# Reading a minibinder's interface with RsfS

Our starting design was a helical minibinder of 92 residues, modelled against the bacterial ribosomal silencing factor RsfS. It lay across a surface of strands and loops, making contact mainly through its first and fifth helices.

Target sequence: MREQAIDTQEQARLAFEACIDKKGQDIRLLGVGDLTIVAEYFVICTALSPQQARGIAEAVRHTLKEKCGRLPLAIEGGDSGWWVLVDYGDFICHIFLEEARQYYAIEQTWADARELAKFDARLLRKAE

Starting binder sequence: SKAEAREAAKEKAKKLRRLKGKEKKEAGEVLEALSKLSPDDIAARDKVVNASDLSEDVKDTIRQIHDQARKLGPEEFKKVLGELAFLLRAPQ

Structure prediction before any mutation:
Amino acid sequence: MREQAIDTQEQARLAFEACIDKKGQDIRLLGVGDLTIVAEYFVICTALSPQQARGIAEAVRHTLKEKCGRLPLAIEGGDSGWWVLVDYGDFICHIFLEEARQYYAIEQTWADARELAKFDARLLRKAE
Amino acid sequence: SKAEAREAAKEKAKKLRRLKGKEKKEAGEVLEALSKLSPDDIAARDKVVNASDLSEDVKDTIRQIHDQARKLGPEEFKKVLGELAFLLRAPQ
Repeated sequence: MREQAIDTQEQARLAFEACIDKKGQDIRLLGVGDLTIVAEYFVICTALSPQQARGIAEAVRHTLKEKCGRLPLAIEGGDSGWWVLVDYGDFICHIFLEEARQYYAIEQTWADARELAKFDARLLRKAE
Repeated sequence: SKAEAREAAKEKAKKLRRLKGKEKKEAGEVLEALSKLSPDDIAARDKVVNASDLSEDVKDTIRQIHDQARKLGPEEFKKVLGELAFLLRAPQ
């Protein structure tokens, strides 16, 4: 079957969904193209352990390869699992341990970004 | 135009994002240092870049990114270089 082009936003959404599938926490899909030149979208996810961070990163990589034929420019941080970065060029997936997410102050840095999606299992349980 | 400068900086930044290991980290450290300088201080830019252990191709790429970013004005200049520096310095 021939590979078909899938736009960058849909690719980032698939990465966001892969984070959900691997039980990532506090997952956000952000539109950042009007705030920075480095990417159009960020997927930001908290992992509970280095092992989970690596597992989430692998799930993102697998999903993008299988569904889009896309390979990342780089994957960084996998050895430590503190901050794992899967760089697709036009979007970037950031997988942080909770302490790392607080240390880098991601919520403050990107407070002005357009939130395109959010997943938080705690919020889903409360809303039920 | 500023739009053209952003696009040029974005394309050059991809070269740095493909780097690996110590060279990627050092490129990020250089960009972080440059982000704290006045955009117009080319002598300081060159002093920082030339002191690094980076290859000449990477040094040229950083100079080109700096050339484009300074066209964006001082606030955006600092943000662009700082954000790229942050990305390149991710833990290994």

The binder's first helix offered mostly positive charge. Its K10, K14 and R17 formed salt bridges with the target's E40, D90 and D87, respectively, while its R6 and R18 rested against the target's I37 and L73. From the second helix, binder K24 paired with target E76.

The fifth helix and the tail were more hydrophobic. Binder F86, L87, A90 and P91 covered a patch made of the target's W83, L85, I92 and Y104. Nearby, binder K79, V80 and E83 met the target loop from L35 to I37.

All structures and binding effects here are computed estimates, and only experiments could confirm them. Each mutant was made from the best design so far and compared with it, and its mutations were carried forward only if it came out ahead.

## 1. R6→H + K10→Y

R6→H + K10→Y gave a far poorer predicted binder than the starting design. Binder R6 had leaned on target I37, and binder K10 had paired with target E40, but the mutant could not be placed reliably on RsfS. Trading long, positive side chains for largely uncharged rings may have weakened the attraction to this acidic region, though the blame could not be divided between them.

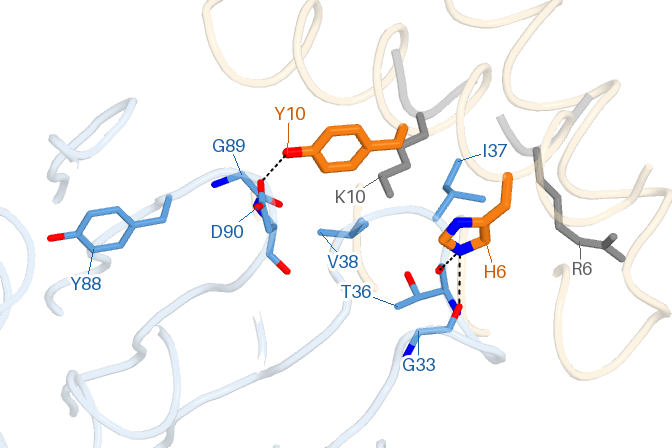
R6→H + K10→Y near target I37, V38 and D90, with old side chains in gray, new ones in orange and target residues in blue. Only one of the repeated predictions is pictured each time, with dashes for its possible hydrogen bonds; the text follows the consensus of the predictions, so the two can differ.

## 2. E83→D

With E83→D, the design became more likely to bind, by the model. This residue of the binder's fifth helix kept its hydrogen bond to target T36 and now also touched target W110. Aspartate carries the same carboxylate as glutamate on a shorter arm, which perhaps held the bond with less freedom to wander. This mutant became the best design so far.

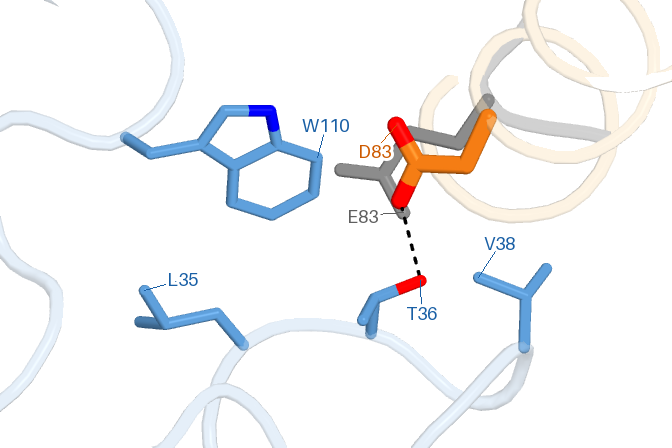
E83→D in the binder, beside target L35, T36, V38 and W110.

## 3. A90→L

A90→L made a poorer predicted binder. At the end of the binder's fifth helix, alanine had fitted against target W83 and L85, whereas leucine reached only W83. One turn back, binder F86 lost contact with target W83 and Y104. The branched side chain apparently disturbed its neighbour's fit, so a more hydrophobic residue did not bring better packing.

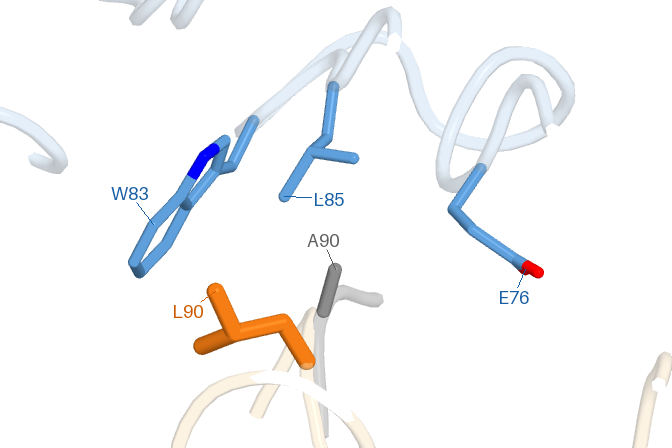
A90→L in the binder, near target E76, W83 and L85.

## 4. A90→E

A90→E, at the same position, produced a better predicted binder. Glutamate gave up alanine's contact with target L85 but lay against target W83 and Y104, and a hydrogen bond involving the backbone linked it to Y104. Elsewhere, binder K14 met target G89, binder L87 settled against target L85, and binder Q92 made a backbone-to-backbone hydrogen bond with target W82.

Size alone could not explain leucine's result, then. A flexible stem with a polar tip seemed to suit the edge of this aromatic patch. E90 joined D83 in the best design so far.

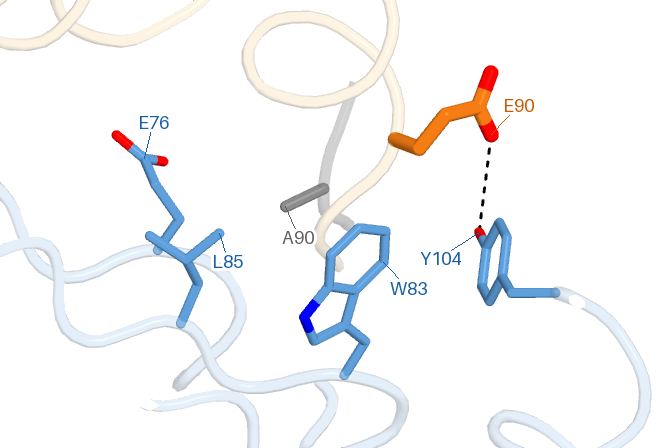
A90→E in the binder, with target E76, W83, L85 and Y104.

## 5. K79→M + P91→V

By the model, K79→M + P91→V was much less likely to bind. In the binder's fifth helix, K79 had donated a hydrogen bond to the backbone of target L35; methionine cannot do that, and it only grazed L35. In the tail, valine kept proline's contacts with target W83 and L85 and added target E76.

However, binder Q92 lost its hydrogen bonds to target S80 and W82, and binder K10 lost a salt bridge to target D90. Either mutation could have contributed.

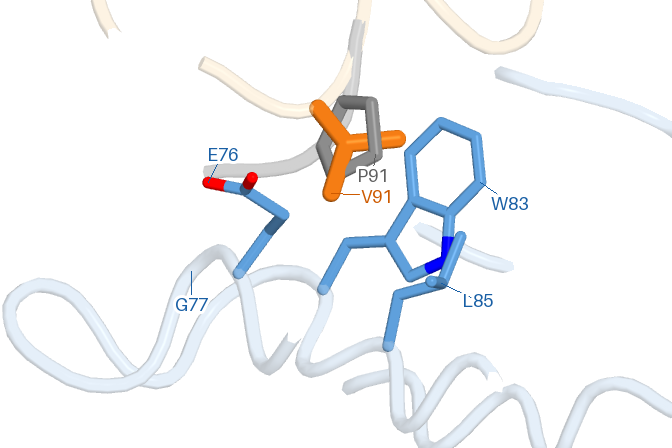
The P91→V mutation of this pair, near target E76, G77, W83 and L85.

## 6. R17→N

R17→N left a far poorer predicted binder, with no dependable position on the target. From the binder's first helix, arginine had formed a salt bridge with target D87, rested on target G89 and hydrogen-bonded to the backbone of target V38 and G89. Its broad, charged head can serve several partners at once. Asparagine, short and neutral, probably could not span them.

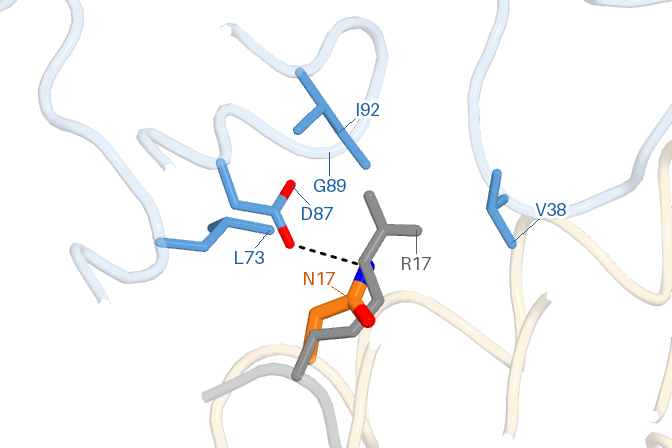
R17→N in the binder, among target V38, L73, D87, G89 and I92.

## 7. K10→M + L87→A

The mutant K10→M + L87→A was also much less likely to bind, by the model. Binder K10 had bridged target E40 and D90, while binder L87 had covered target L85 and I92. No convincing arrangement of the new complex emerged. Removing charge from the first helix and hydrophobic bulk from the fifth plausibly weakened both sides of the interface, but their separate costs remained unknown.

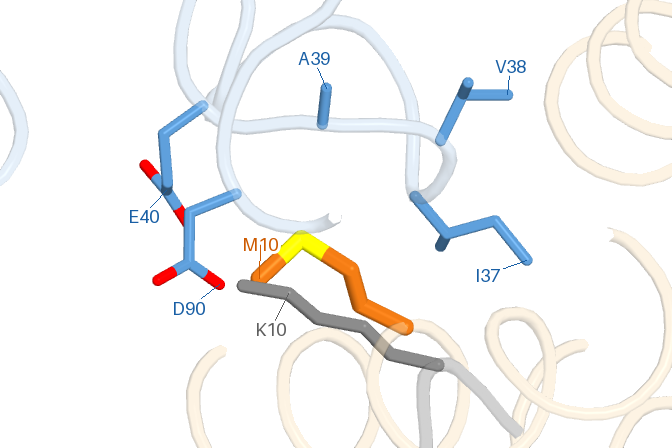
The K10→M mutation of this pair, near target I37, V38, E40 and D90.

## 8. D83→N

Predicted binding was far poorer after D83→N. The binder's aspartate had hydrogen-bonded to target T36, but asparagine merely brushed target L35, T36 and W110. Binder L87 gained contact with target V38, while binder R6 left target I37 and binder K10 lost its bridge to target D90.

Asparagine is almost the same shape as aspartate. Since glutamate had also made the bond to T36, the carboxylate was probably what this site needed.

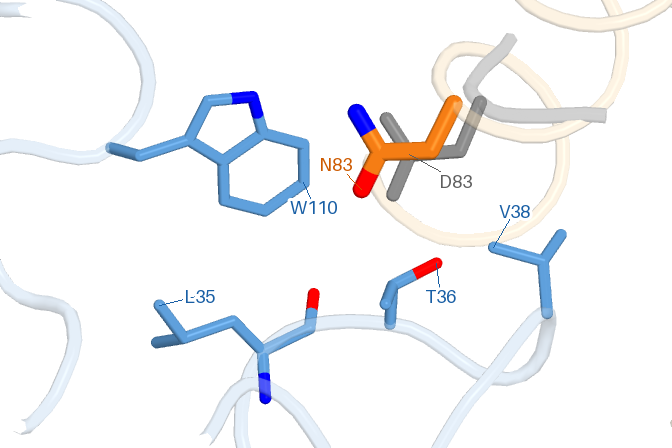
D83→N in the binder, beside target L35, T36, V38 and W110.

## 9. K14→R

K14→R was about as likely to bind as the best design so far, by the model. Like lysine, arginine reached from the binder's first helix to lie against target L73 and G89 and pair with target D90. Binder K10 lost its own bridge to D90 at no evident cost. Either long, positive side chain seemed adequate, and K14 stayed.

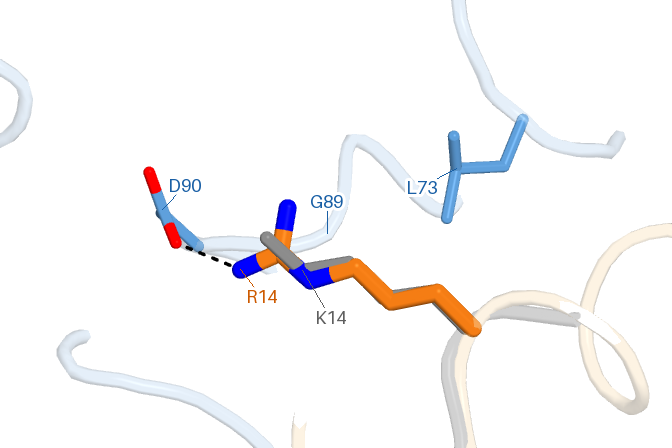
K14→R in the binder, facing target L73, G89 and D90.

## 10. R18→G

A poorer predicted binder came from R18→G. The binder's arginine had rested against target L73, which glycine scarcely reached. Even a charged residue can supply useful packing through its carbon stem. Glycine also tends to destabilize helices, so a looser first helix may have added to the loss.

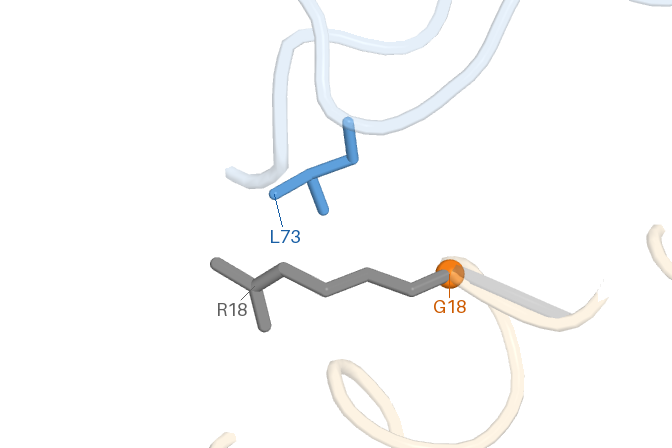
R18→G in the binder, next to target L73.

## 11. Q92→N

Q92→N made an essentially equivalent predicted binder. The binder's last residue kept its backbone-mediated hydrogen bonds with target S80, W82 and W83. The shorter side chain no longer lay against W82, and binder K10 lost its bridge to target D90. The backbone bonds apparently mattered more than that extra packing. Q92 was retained.

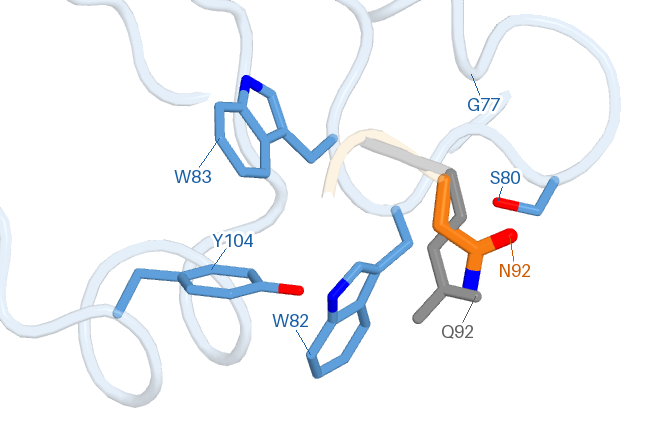
Q92→N in the binder, near target S80, W82, W83 and Y104.

## 12. P91→A

P91→A made binding less likely, by the model. Alanine still touched target W83 and L85, as proline had, but its neighbours in the binder let go. Binder E90 lost its hydrogen bond to target Y104, and binder Q92 lost those to target S80 and W82.

Proline's ring restricts the backbone, and it probably held the tail in a shape suited to these bonds. The same Q92 bonds had disappeared in the mutant containing P91→V.

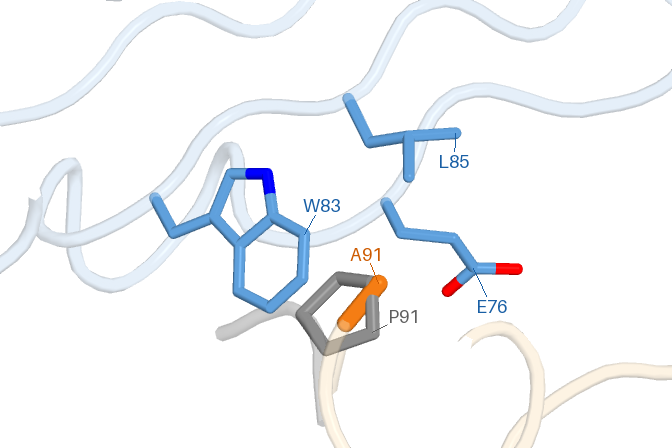
P91→A in the binder, with target E76, W83 and L85.

## 13. K12→L + A13→S

K12→L + A13→S yielded a better predicted binder. Both positions lay in the binder's first helix, and neither had lasting contact with RsfS before or after. The contacts therefore did not explain the gain. A subtle change in the binder's own packing was possible, and neither mutation could be credited alone. Both were carried into the best design so far, alongside D83 and E90.

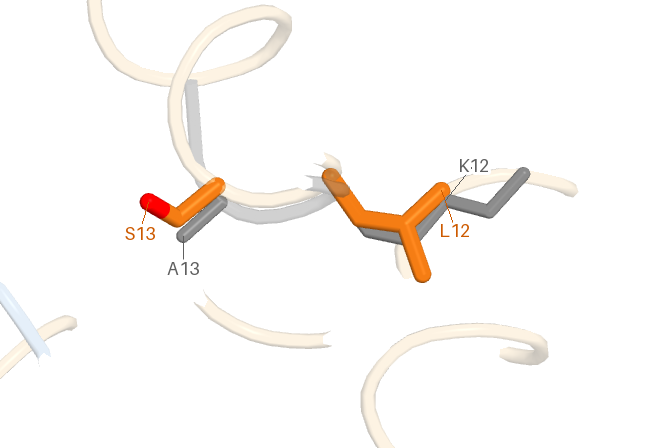
K12→L + A13→S in the binder, with no target residue close enough to be drawn.

## 14. F86→V + P91→V

The combination F86→V + P91→V was a much poorer predicted binder. The ring of binder F86 had lain against target W83 and Y104, and the smaller valine kept no regular contact with RsfS. Binder V91 again touched target E76, W83 and L85, while the hydrogen bonds from binder E90 to target Y104 and from binder Q92 to target S80 and W82 vanished.

The tail's losses matched those seen with P91→A. Losing the aromatic ring may have deepened the damage, though F86→V was not tested alone.

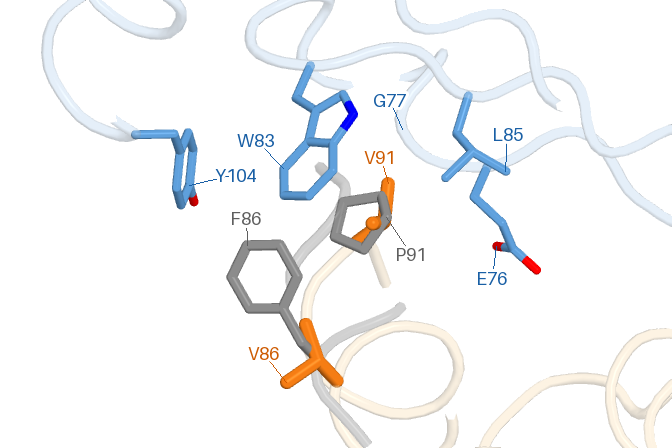
F86→V + P91→V in the binder, near target E76, W83, L85 and Y104.

## 15. K10→F + R17→Y

With K10→F + R17→Y, binding became far less likely, by the model. Binder K10 had paired with target E40 and D90, and binder R17 had linked target D87 to the backbone of target V38 and G89. The mutant found no trustworthy placement. Aromatic rings offer surface area but cannot make salt bridges, which presumably left the target's acidic groups without suitable partners.

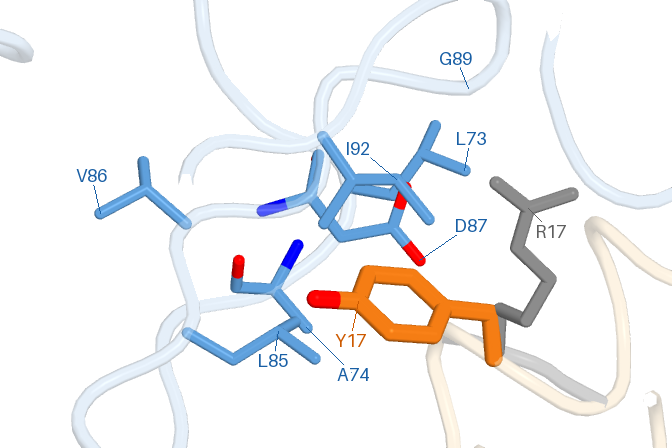
The R17→Y mutation of this pair, overlaid on the earlier design's pose near target L73, D87, G89 and I92.

## 16. R17→S

R17→S was a far poorer predicted binder. Serine made a hydrogen bond to target D87, but the salt bridge and the bonds to the backbone of target V38 and G89 were gone. The binder's fifth helix also changed partners: its L87 moved from target L85 and I92 to target V38 and W83, and its F86 picked up target I106.

Together with the asparagine mutant, this suggested that polarity was not enough. Arginine's reach and charge seemed to keep the whole binder in register.

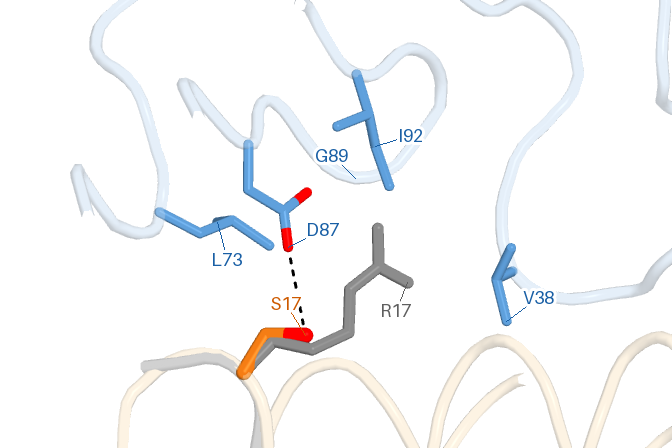
R17→S in the binder, among target V38, L73, D87, G89 and I92.

## 17. Q92→F

The model rated Q92→F as less likely to bind. Glutamine had tied the binder's end to target S80, W82 and W83, whereas phenylalanine made no persistent contact, and binder E90 lost its hydrogen bond to target Y104. Although the tail was held through backbone bonds, its side chain evidently mattered. The bulky ring may have prevented an approach that glutamine and asparagine both allowed.

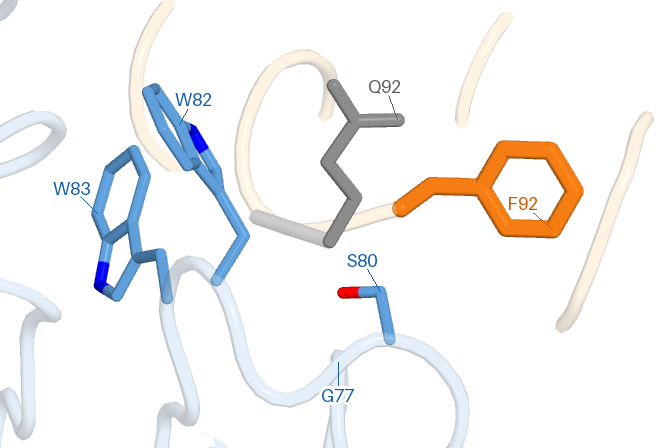
Q92→F in the binder, near target G77, S80, W82 and W83.

## 18. R6→I + K10→L

R6→I + K10→L resulted in a much poorer predicted binder. Isoleucine preserved binder R6's contact with target I37. Leucine touched target V38 in place of binder K10's salt bridges to target E40 and D90, and binder F86 gained contact with target I106.

These new hydrophobic contacts apparently could not make up for the missing charge. Every mutant that replaced K10 fared much worse, but each carried a second mutation, so the lysine's importance remained an inference.

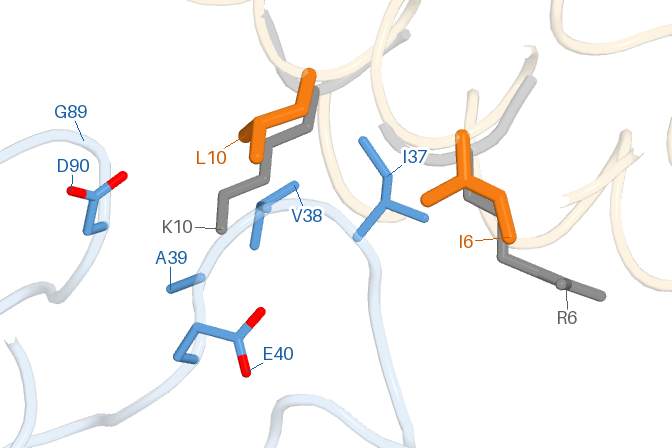
R6→I + K10→L in the binder, near target I37, V38, E40 and D90.

## What RsfS asks of a binder

The best design overall was mutant 13, carrying K12→L + A13→S + E83→D + A90→E. It was a far better predicted binder than the starting design, and its interface was modelled with confidence.

Final binder sequence: SKAEAREAAKELSKKLRRLKGKEKKEAGEVLEALSKLSPDDIAARDKVVNASDLSEDVKDTIRQIHDQARKLGPEEFKKVLGDLAFLLREPQ

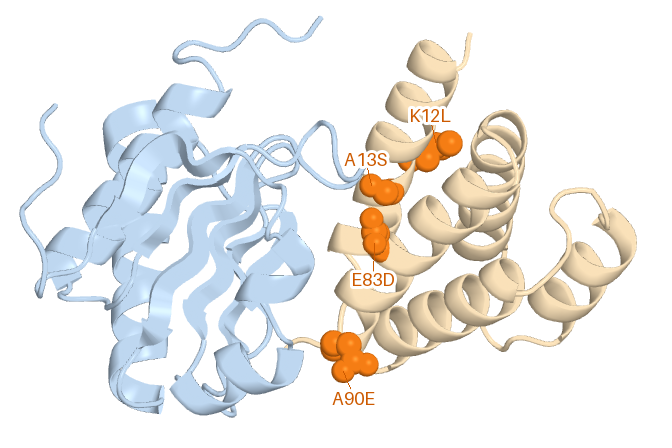
The whole final complex, with the target in pale blue, the binder in pale orange and side chains that differ from the start as orange spheres.

Along the binder's first helix, the predictions favored long, positive side chains facing the target's E40, D87 and D90. The clearest case was arginine at binder position 17, which also reached the target backbone. Lysine looked valuable at 10, lysine or arginine served at 14, and arginine's long side chain at 18 covered target L73.

In the binder's fifth helix, they favored a carboxylate at 83, preferably aspartate, for target T36. The modelled interface kept binder F86 and L87 over the target's W83, L85, I92 and Y104, although neither was changed alone. At the rim of that patch, the preference was for glutamate at binder position 90, proline at 91 and glutamine or asparagine at 92, letting the tail bond to target S80, W82 and W83.

The predictions argued against shortening or neutralizing the binder's basic contact residues, swapping its D83 for an amide, giving up its tail proline, or putting leucine at 90 or phenylalanine at 92. Above all, they disfavored trading well-placed charges and hydrogen bonds for more hydrophobic surface.